A binder for the tRNA methyltransferase TrmJ from Comamonadaceae faces a chemically mixed site. Aromatic rings, prolines and small aliphatic side chains lie among histidines, charged groups and exposed backbone, so a nanobody has to cover nonpolar surface without stranding polar atoms. Every structure here is computed, and every effect on binding is inferred from the modelled interface rather than measured.

Target sequence: METRFVLINTSHAGNVGAAARAMRVMGFDDLVLVAPRWSDVLTRDETVQRASGALDVLERARIVATLDEALEGMSYLCATAMTPRDFGPPTFSPREHLGALAQSPHSVAFLFGSERFGMSNDDVYRCHAALTIPTDPEFGSLNLGAAIQVIAYEWRTALGGFATDAVRPEPVTRLADARAVAGMLQHWEQSLVQIGFLDPEAPKKLMPRLNQMFNRAQLSPEEIHILRGVAKAMAEAASKAKP

Starting nanobody, the first baseline: QVQLQESGGGLVQAGGSLRLSCAASGSLFSLSHAGWYRQAPGKEREFVAGINSLGSTDYADSVKGRFTISRDNAKNTVYLQMNSLKPEDTAVYYCAVWVPIPVGGGGRGFLYFLYWGQGTQVTVSS

Predicted complex (target, then binder):
């Protein structure tokens, strides 16, 4: 299973660099240019500058004369289109289609047309599906490099994505067992009696209510130690309060 | 598996007409998109005409007004009526169909697979 990005008749070196960067950020490295405006586009200063360190993608990239050459070895072809005037392959948003595609064994090529004219109908009709990125209908002009970044992100996400380093509450990995909770509650009962808070001759419902509360808390063994420490401190404070 | 069978090609004089047929096997043809493509010797395969599952059509500029694509879902067949033929229409003509295949596992969509016929020769003599 391989992923290829194919740029057809690309006219601006900056967009080739942006494509290389967008691909590299998402872990893709197979870039093919079909008949770009400049035969030396991969080495132009603007291309290298805009790639912003993704030189490995540029070094592996190929320039070919025909779309047939660019598609060798690919088994599922996704066109990109600005509007859904689709009389060939069915049209989807990337979100609608790429999830299903990622579950398949296909080697997938994503095809992008020129900056001004997009993909020709002839090229689109060779594809299995067409992808249209939904945009504000009053301003649907999406730069080629940006379109490539959106497709690369959606495809990486469909393939399982990359982990994020978000700060999250640490999950409880192991709960204290019922015996540990019961032992802690017995310790609390003794200390509460010593400080005069719990009257053993008229206990009411204090210990059943504490039992319910602490069992709802899903305590870890570390938290049991904390609560036992509190009980100990209560008892020590009470014993020091004598004459 | 979908299989496509073209018919109706042959030799015809300039100005004449031919009707190509493409019969598809399979049960989801009514949901398919279909088209006709051609390839002359030494040239790349090029789009001729397309028709979607709802019957909307599109044509290459070089054939607009002369060729008509249609479909008969009851017969799983796509047609290309070619009128006012010119020698430059000489090519092998291929039927293409985008057939939806349900994705069963964790997904609930379709993948579309492009199937090609074997081709039928059209030769237009001057």
């Amino acid at each position: 299973m391989e992923t290829r990005f194919v740029l057809i008749n690309t006219s601006h070196a900056g967009n080739v660099g942006a494509a290389a960067r967008a691909m590299r950020v998402m872990g893709f490295d197979d870039l093919v240019l079909v008949a770009p405006r400049w035969s030396d586009v991969l080495t132009r200063d603007e291309t290298v500058q805009r790639a912003s360190g993704a030189l490995d993608v540029l070094e592996r990239a190929r320039i070919v004369a025909t779309l047939d050459e660019a598609l060798e070895g690919m088994s599922y072809l996704c066109a990109t289109a600005m509007t859904p005037r689709d009389f060939g392959p069915p049209t989807f948003s990337p979100r609608e289609h790429l999830g299903a595609l990622a579950q398949s064994p296909h080697s997938v090529a994503f095809l992008f047309g020129s900056e001004r004219f997009g993909m020709s109908n002839d090229d689109v009709y060779r594809c299995h599906a067409a992808l249209t990125i939904p945009t504000d209908p009053e301003f649907g002009s999406l730069n080629l490099g940006a379109a490539i970044q959106v497709i690369a992100y959606e495809w990486r996400t469909a393939l399982g994505g990359f982990a994020t380093d978000a700060v999250r509450p640490e999950p409880v990995t192991r709960l204290a067992d019922a015996r540990a909770v019961a032992g802690m509650l017995q310790h609390w009962e003794q200390s509460l009696v010593q400080i005069g808070f719990l009257d053993p001759e008229a206990p009411k419902k204090l210990m059943p209510r504490l039992n319910q509360m602490f069992n709802r808390a899903q305590l870890s063994p570390e938290e049991i130690h904390i609560l036992r420490g509190v009980a100990k401190a209560m008892a020590e404070a009470a014993s020091k309060a004598k004459p | 598996q979908v299989q496509l069978q073209e018919s109706g090609g042959g030799l015809v004089q300039a100005g004449g007409s031919l009707r190509l047929s493409c019969a598809a096997s399979g049960s989801l043809f009514s949901l398919s998109h279909a088209g006709w493509y051609r390839q002359a010797p030494g040239k790349e395969r090029e789009f001729v005409a397309g028709i979607n599952s709802l019957g909307s059509t599109d044509y290459a500029d070089s054939v607009k007004g002369r060729f008509t694509i249609s479909r008969d879902n009851a017969k799983n067949t796509v047609y290309l009526q070619m009128n006012s033929l010119k020698p430059e229409d000489t090519a092998v003509y291929y039927c293409a169909v985008w057939v939806p295949i349900p994705v069963g596992g964790g997904g609930r969509g379709f993948l579309y697979f492009l199937y090609w016929g074997q081709g039928t020769q059209v030769t237009v003599s001057s």

Numbering is sequential along each chain, not by an antibody scheme. All substitutions are in the binder.

## Trial 1

H33R+F110Y is predicted to bind worse. In the baseline, CDR1 His33 hydrogen-bonds to the backbone of target Gly88 and rests on Pro90, while CDR3 Phe110 only grazes target His97. The variant has no reliable pose. A long, charged arginine may fit poorly against that loop, but the added hydroxyl at 110 could also contribute.

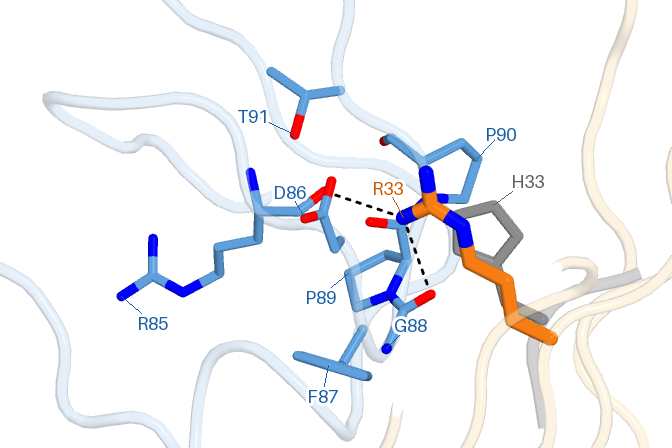
H33R beside target Gly88 and Pro90, with the old side chain gray, the new one orange and target residues blue. Only one of the repeated predictions is pictured each time, with dashes for its possible hydrogen bonds; a bond that most other predictions lack is treated as absent in the text.

## Trial 2

With D58A+W98P+V103T+F110I, computed binding goes down sharply and no dependable pose emerges. CDR3 Trp98 normally lies against target Gly88, Pro89, Pro90, Tyr125 and His128 and hydrogen-bonds to the Cys127 backbone. Proline has neither the broad ring nor an NH donor, making it the main suspect. However, the residues touching target Phe87 (Asp58, CDR2) and Ala100 (Val103, CDR3) change too.

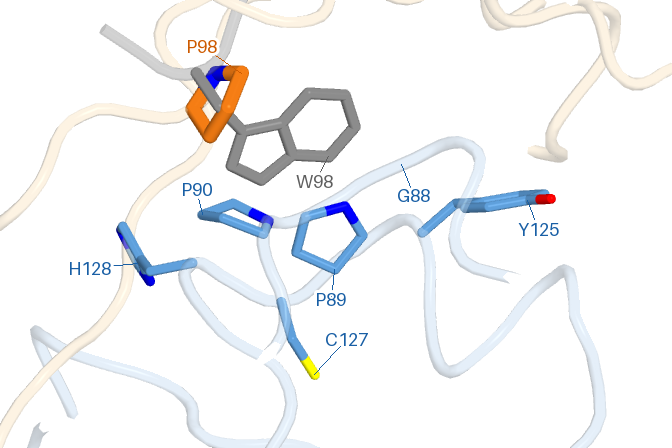
W98P overlaid on the earlier pose, near target Pro90, Tyr125 and His128.

## Trial 3

G105M+L114P, both in CDR3, is predicted to bind far better and becomes the baseline. Gly105 had no steady contact; Met105 packs against target Asp177 and hydrogen-bonds through backbone to Gln103. Position 114 trades target Arg126 for His128. The pose shifts, and CDR1 gains contacts with target Glu189, Pro208 and Asp86. Proline may stiffen the loop's base while methionine adds surface, but their contributions cannot be separated.

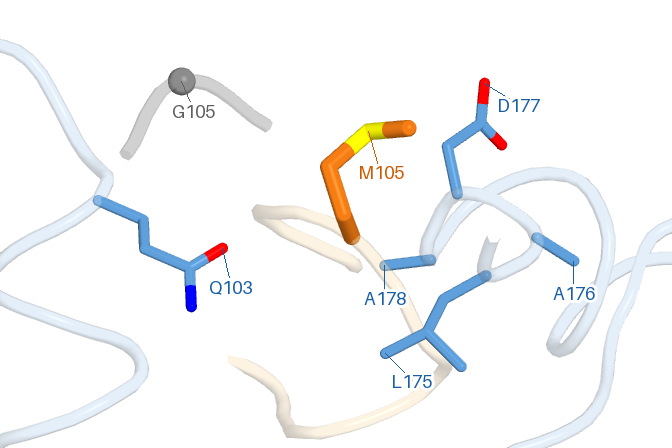
G105M near target Gln103 and Asp177, with the old binder laid onto the new pose.

## Trial 4

Predicted binding is much weaker for G50I+V103F, which finds no reliable pose. CDR2 Gly50 sits at the edge of target Phe87, and Val103 packs against Ala100. Both substitutions add bulk, so crowding at either spot is plausible.

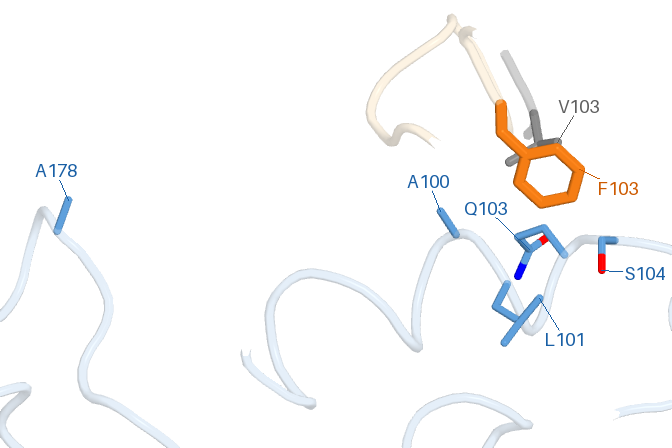
V103F beside target Ala100, Leu101 and Gln103.

## Trial 5

S30E+N52Y+S53A+L54M leaves computed binding about the same, so the baseline stands. In CDR1, Glu30 loses serine's hydrogen bond to target Glu189, where it would bring like charges together. In CDR2, Tyr52 exchanges a hydrogen bond to target Asp86 for packing on Phe87, and positions 53 and 54 leave Pro208. The pose shifts, and framework Tyr37 bonds to the target's Phe87 backbone. Gains and losses may cancel.

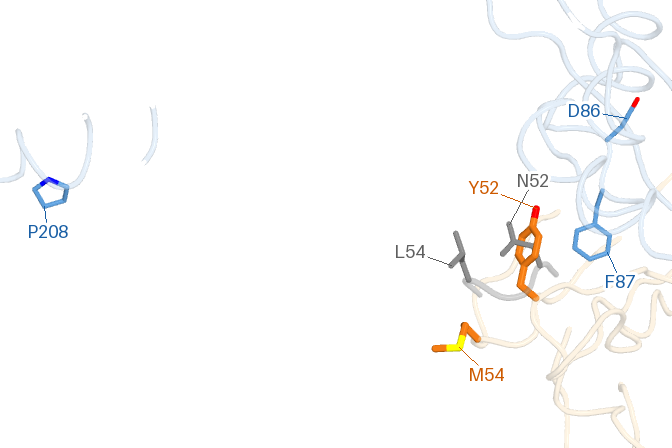
N52Y and L54M with target Asp86, Phe87 and Pro208.

## Trial 6

The CDR2 pair S56D+D58H makes no appreciable difference to predicted binding and is not kept. His58 packs on target Phe87 as aspartate did, suggesting that this contact needs no negative charge. Asp56 merely brushes target Lys205.

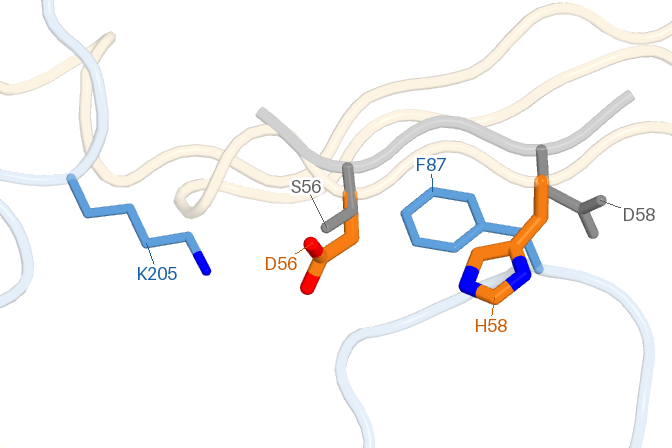
D58H and S56D near target Phe87 and Lys205.

## Trial 7

S27T+L31I+S53K+L111F is a far poorer predicted binder, with no trustworthy pose. In the baseline, CDR3 Leu111 fits against target Tyr76 and Leu101, and CDR1 Leu31 against Pro208 and Asn211; the two serines hardly touch the target. A rigid phenyl ring may not fit where leucine does, though the other substitutions could share responsibility.

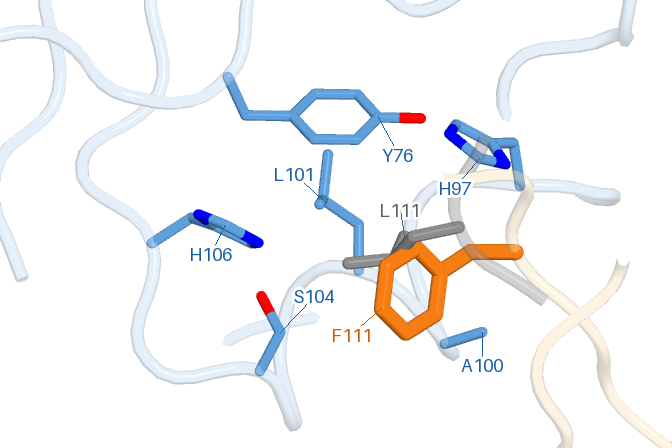
L111F among target Tyr76, Ala100 and Leu101.

## Trial 8

W98S+M105W is predicted to diminish binding greatly, and the complex cannot be modelled with confidence. Serine cannot cover the target's Pro90 and Tyr125 as Trp98 does, and a tryptophan at 105 may crowd target Gln103 and Asp177. As in trial 2, losing Trp98 accompanies a large drop, though again not in isolation.

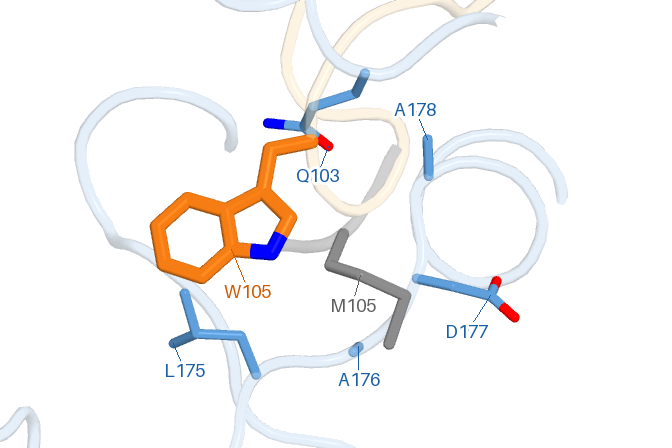
M105W overlaid on the earlier pose, near target Gln103 and Asp177.

## Trial 9

Computed binding goes down with L28M+L54Y+G106I+G107N. In CDR3, Ile106 packs on target Leu175 and Asn107 on Val181, but the backbone hydrogen bonds from Gly106 to target Ala176 and from Gly104 to Ala178 disappear. Met28 in CDR1 and Tyr54 in CDR2 make no steady contact. The glycines may permit a close backbone approach that larger residues prevent.

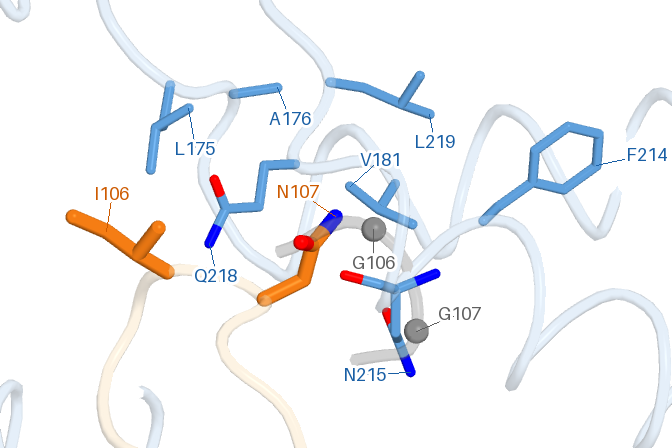
G106I and G107N near target Leu175, Ala176 and Val181, with the old binder laid onto the new pose.

## Trial 10

S56D+Y112N is predicted to bind much worse and yields no reliable pose. CDR3 Tyr112 ordinarily packs on target Pro90 and Phe92 while its backbone hydrogen-bonds to Tyr76. Small, polar asparagine would leave those rings poorly covered. Since S56D was tolerated in trial 6, Y112N is the likelier cause.

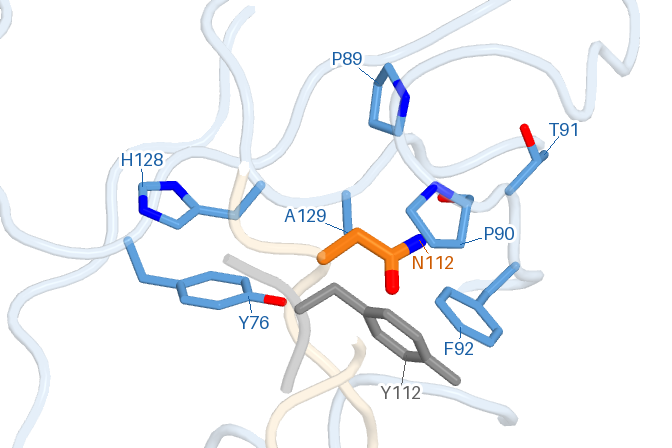
Y112N overlaid on the earlier pose, near target Tyr76, Pro90 and Phe92.

## Trial 11

H33T+A34V+L54S+V103P is predicted to boost binding and becomes the baseline. Thr33 packs on target Phe87, replacing histidine's contacts with Asp86 and Pro90. Pro103 keeps the contact with target Ala100 and may steady CDR3, while Val34 in CDR1 and Ser54 have no steady partner.

The pose shifts: framework Arg45 and CDR3 Arg108 form backbone hydrogen bonds with target Asp122 and Gln103 respectively, and Tyr112 reaches target His97. Contacts with target Glu189 and Pro208 go, as does a like-charge approach between binder Asp72 and target Glu201. The gain may reflect this overall reseating.

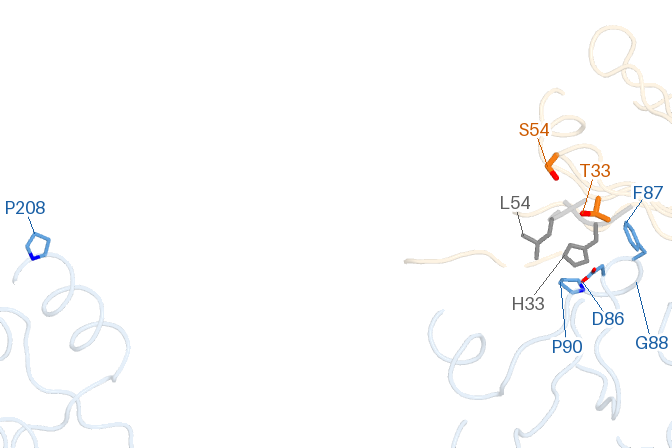
H33T and L54S with target Asp86, Phe87 and Pro208.

## Trial 12

For R108Y+L111I+Y112V+P114I, all in CDR3, predicted binding is far weaker. Tyr108 loses the hydrogen bond to target Gln103, and Ile111 no longer reaches Tyr76. Val112 keeps its backbone bond and touches target Pro90, Phe92 and His128, but not His97. Ile114 still meets His128. The pose shifts, with both gains and losses elsewhere. Many contacts survive, so they explain the size of the drop only partly; β-branched residues may fit this stretch less snugly.

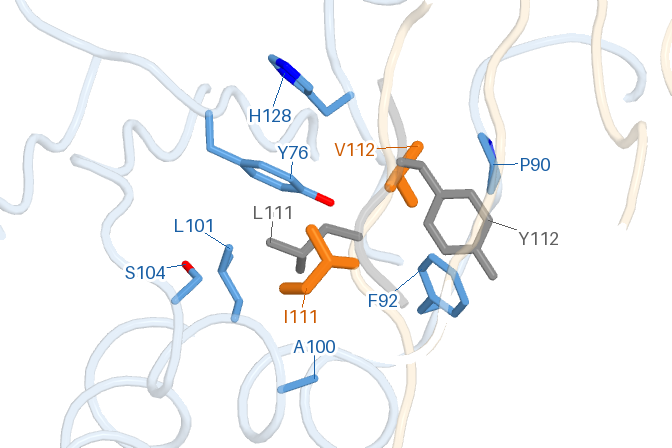
Y112V and L111I beside target Tyr76, Pro90, Phe92 and Leu101.

## Trial 13

S56A+L111S is predicted to bind far worse, leaving no credible pose. Ser56 has no steady contact, whereas Leu111 nestles against target Tyr76, Ala100 and Leu101. The likelier cause is therefore a small hydroxyl side chain leaving that hydrophobic patch unfilled.

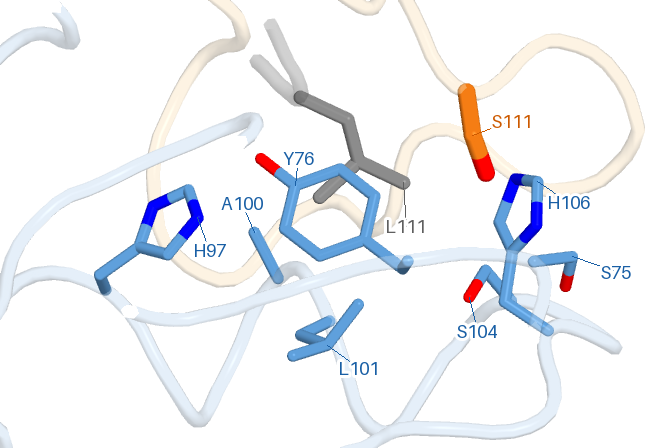
L111S overlaid on the earlier pose, near target Tyr76, Ala100 and Leu101.

## Trial 14

Computed binding is essentially unchanged by I101V+M105G, and the baseline stays. Neither CDR3 position has a steady target contact before or after. Met105 appears dispensable in this pose, whatever it contributed in trial 3.

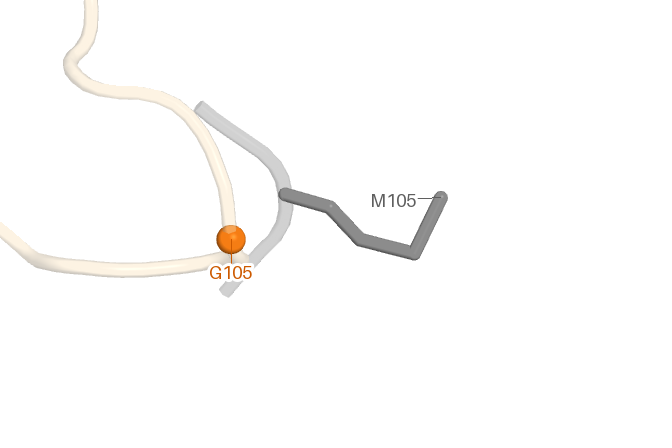
M105G, with no target residue close enough to be drawn.

## What the target wants

The best design is the trial 11 baseline, carrying H33T+A34V+L54S+V103P+G105M+L114P. It is predicted to bind far better than the start, with a confidently modelled interface.

Final sequence: QVQLQESGGGLVQAGGSLRLSCAASGSLFSLSTVGWYRQAPGKEREFVAGINSSGSTDYADSVKGRFTISRDNAKNTVYLQMNSLKPEDTAVYYCAVWVPIPPGMGGRGFLYFPYWGQGTQVTVSS

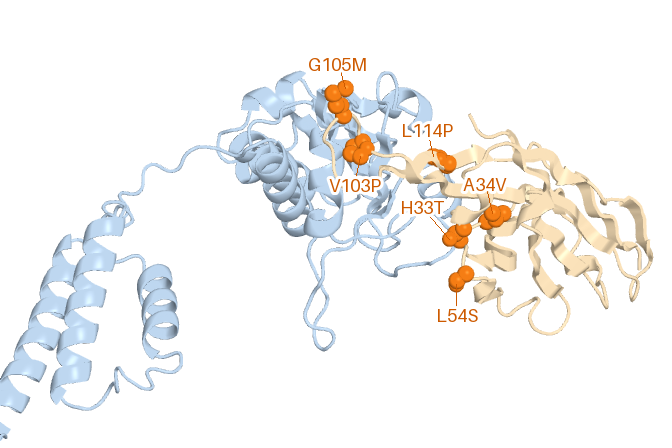
The final complex, with the target pale blue, the binder pale orange and side chains that differ from the start as orange spheres.

The predictions favor a largely nonpolar CDR3 core supported by backbone hydrogen bonds. They favor a broad indole at binder position 98 over target Pro90, Tyr125 and His128; leucine at 111 against Tyr76, Ala100 and Leu101; and an aromatic ring at 112 on Pro90 and Phe92. Beside these, binder Phe113 meets target Tyr76, His106 and His128, while compact prolines at 103 and 114 meet Ala100 and His128.

Around that core, binder Thr33, Phe47 and Asp58 surround target Phe87, and framework Tyr37, Arg45 and Trp116 pack on Tyr125. Positions 54, 56, 58 and 105 look more permissive.

The predictions argue against shrinking Trp98 or Tyr112, reshaping Leu111, or adding bulk at 50, 103, 106 and 107. Each of those substitutions came with others, so these cautions remain inferences, best supported where the pattern repeats at 98, 111 and 112.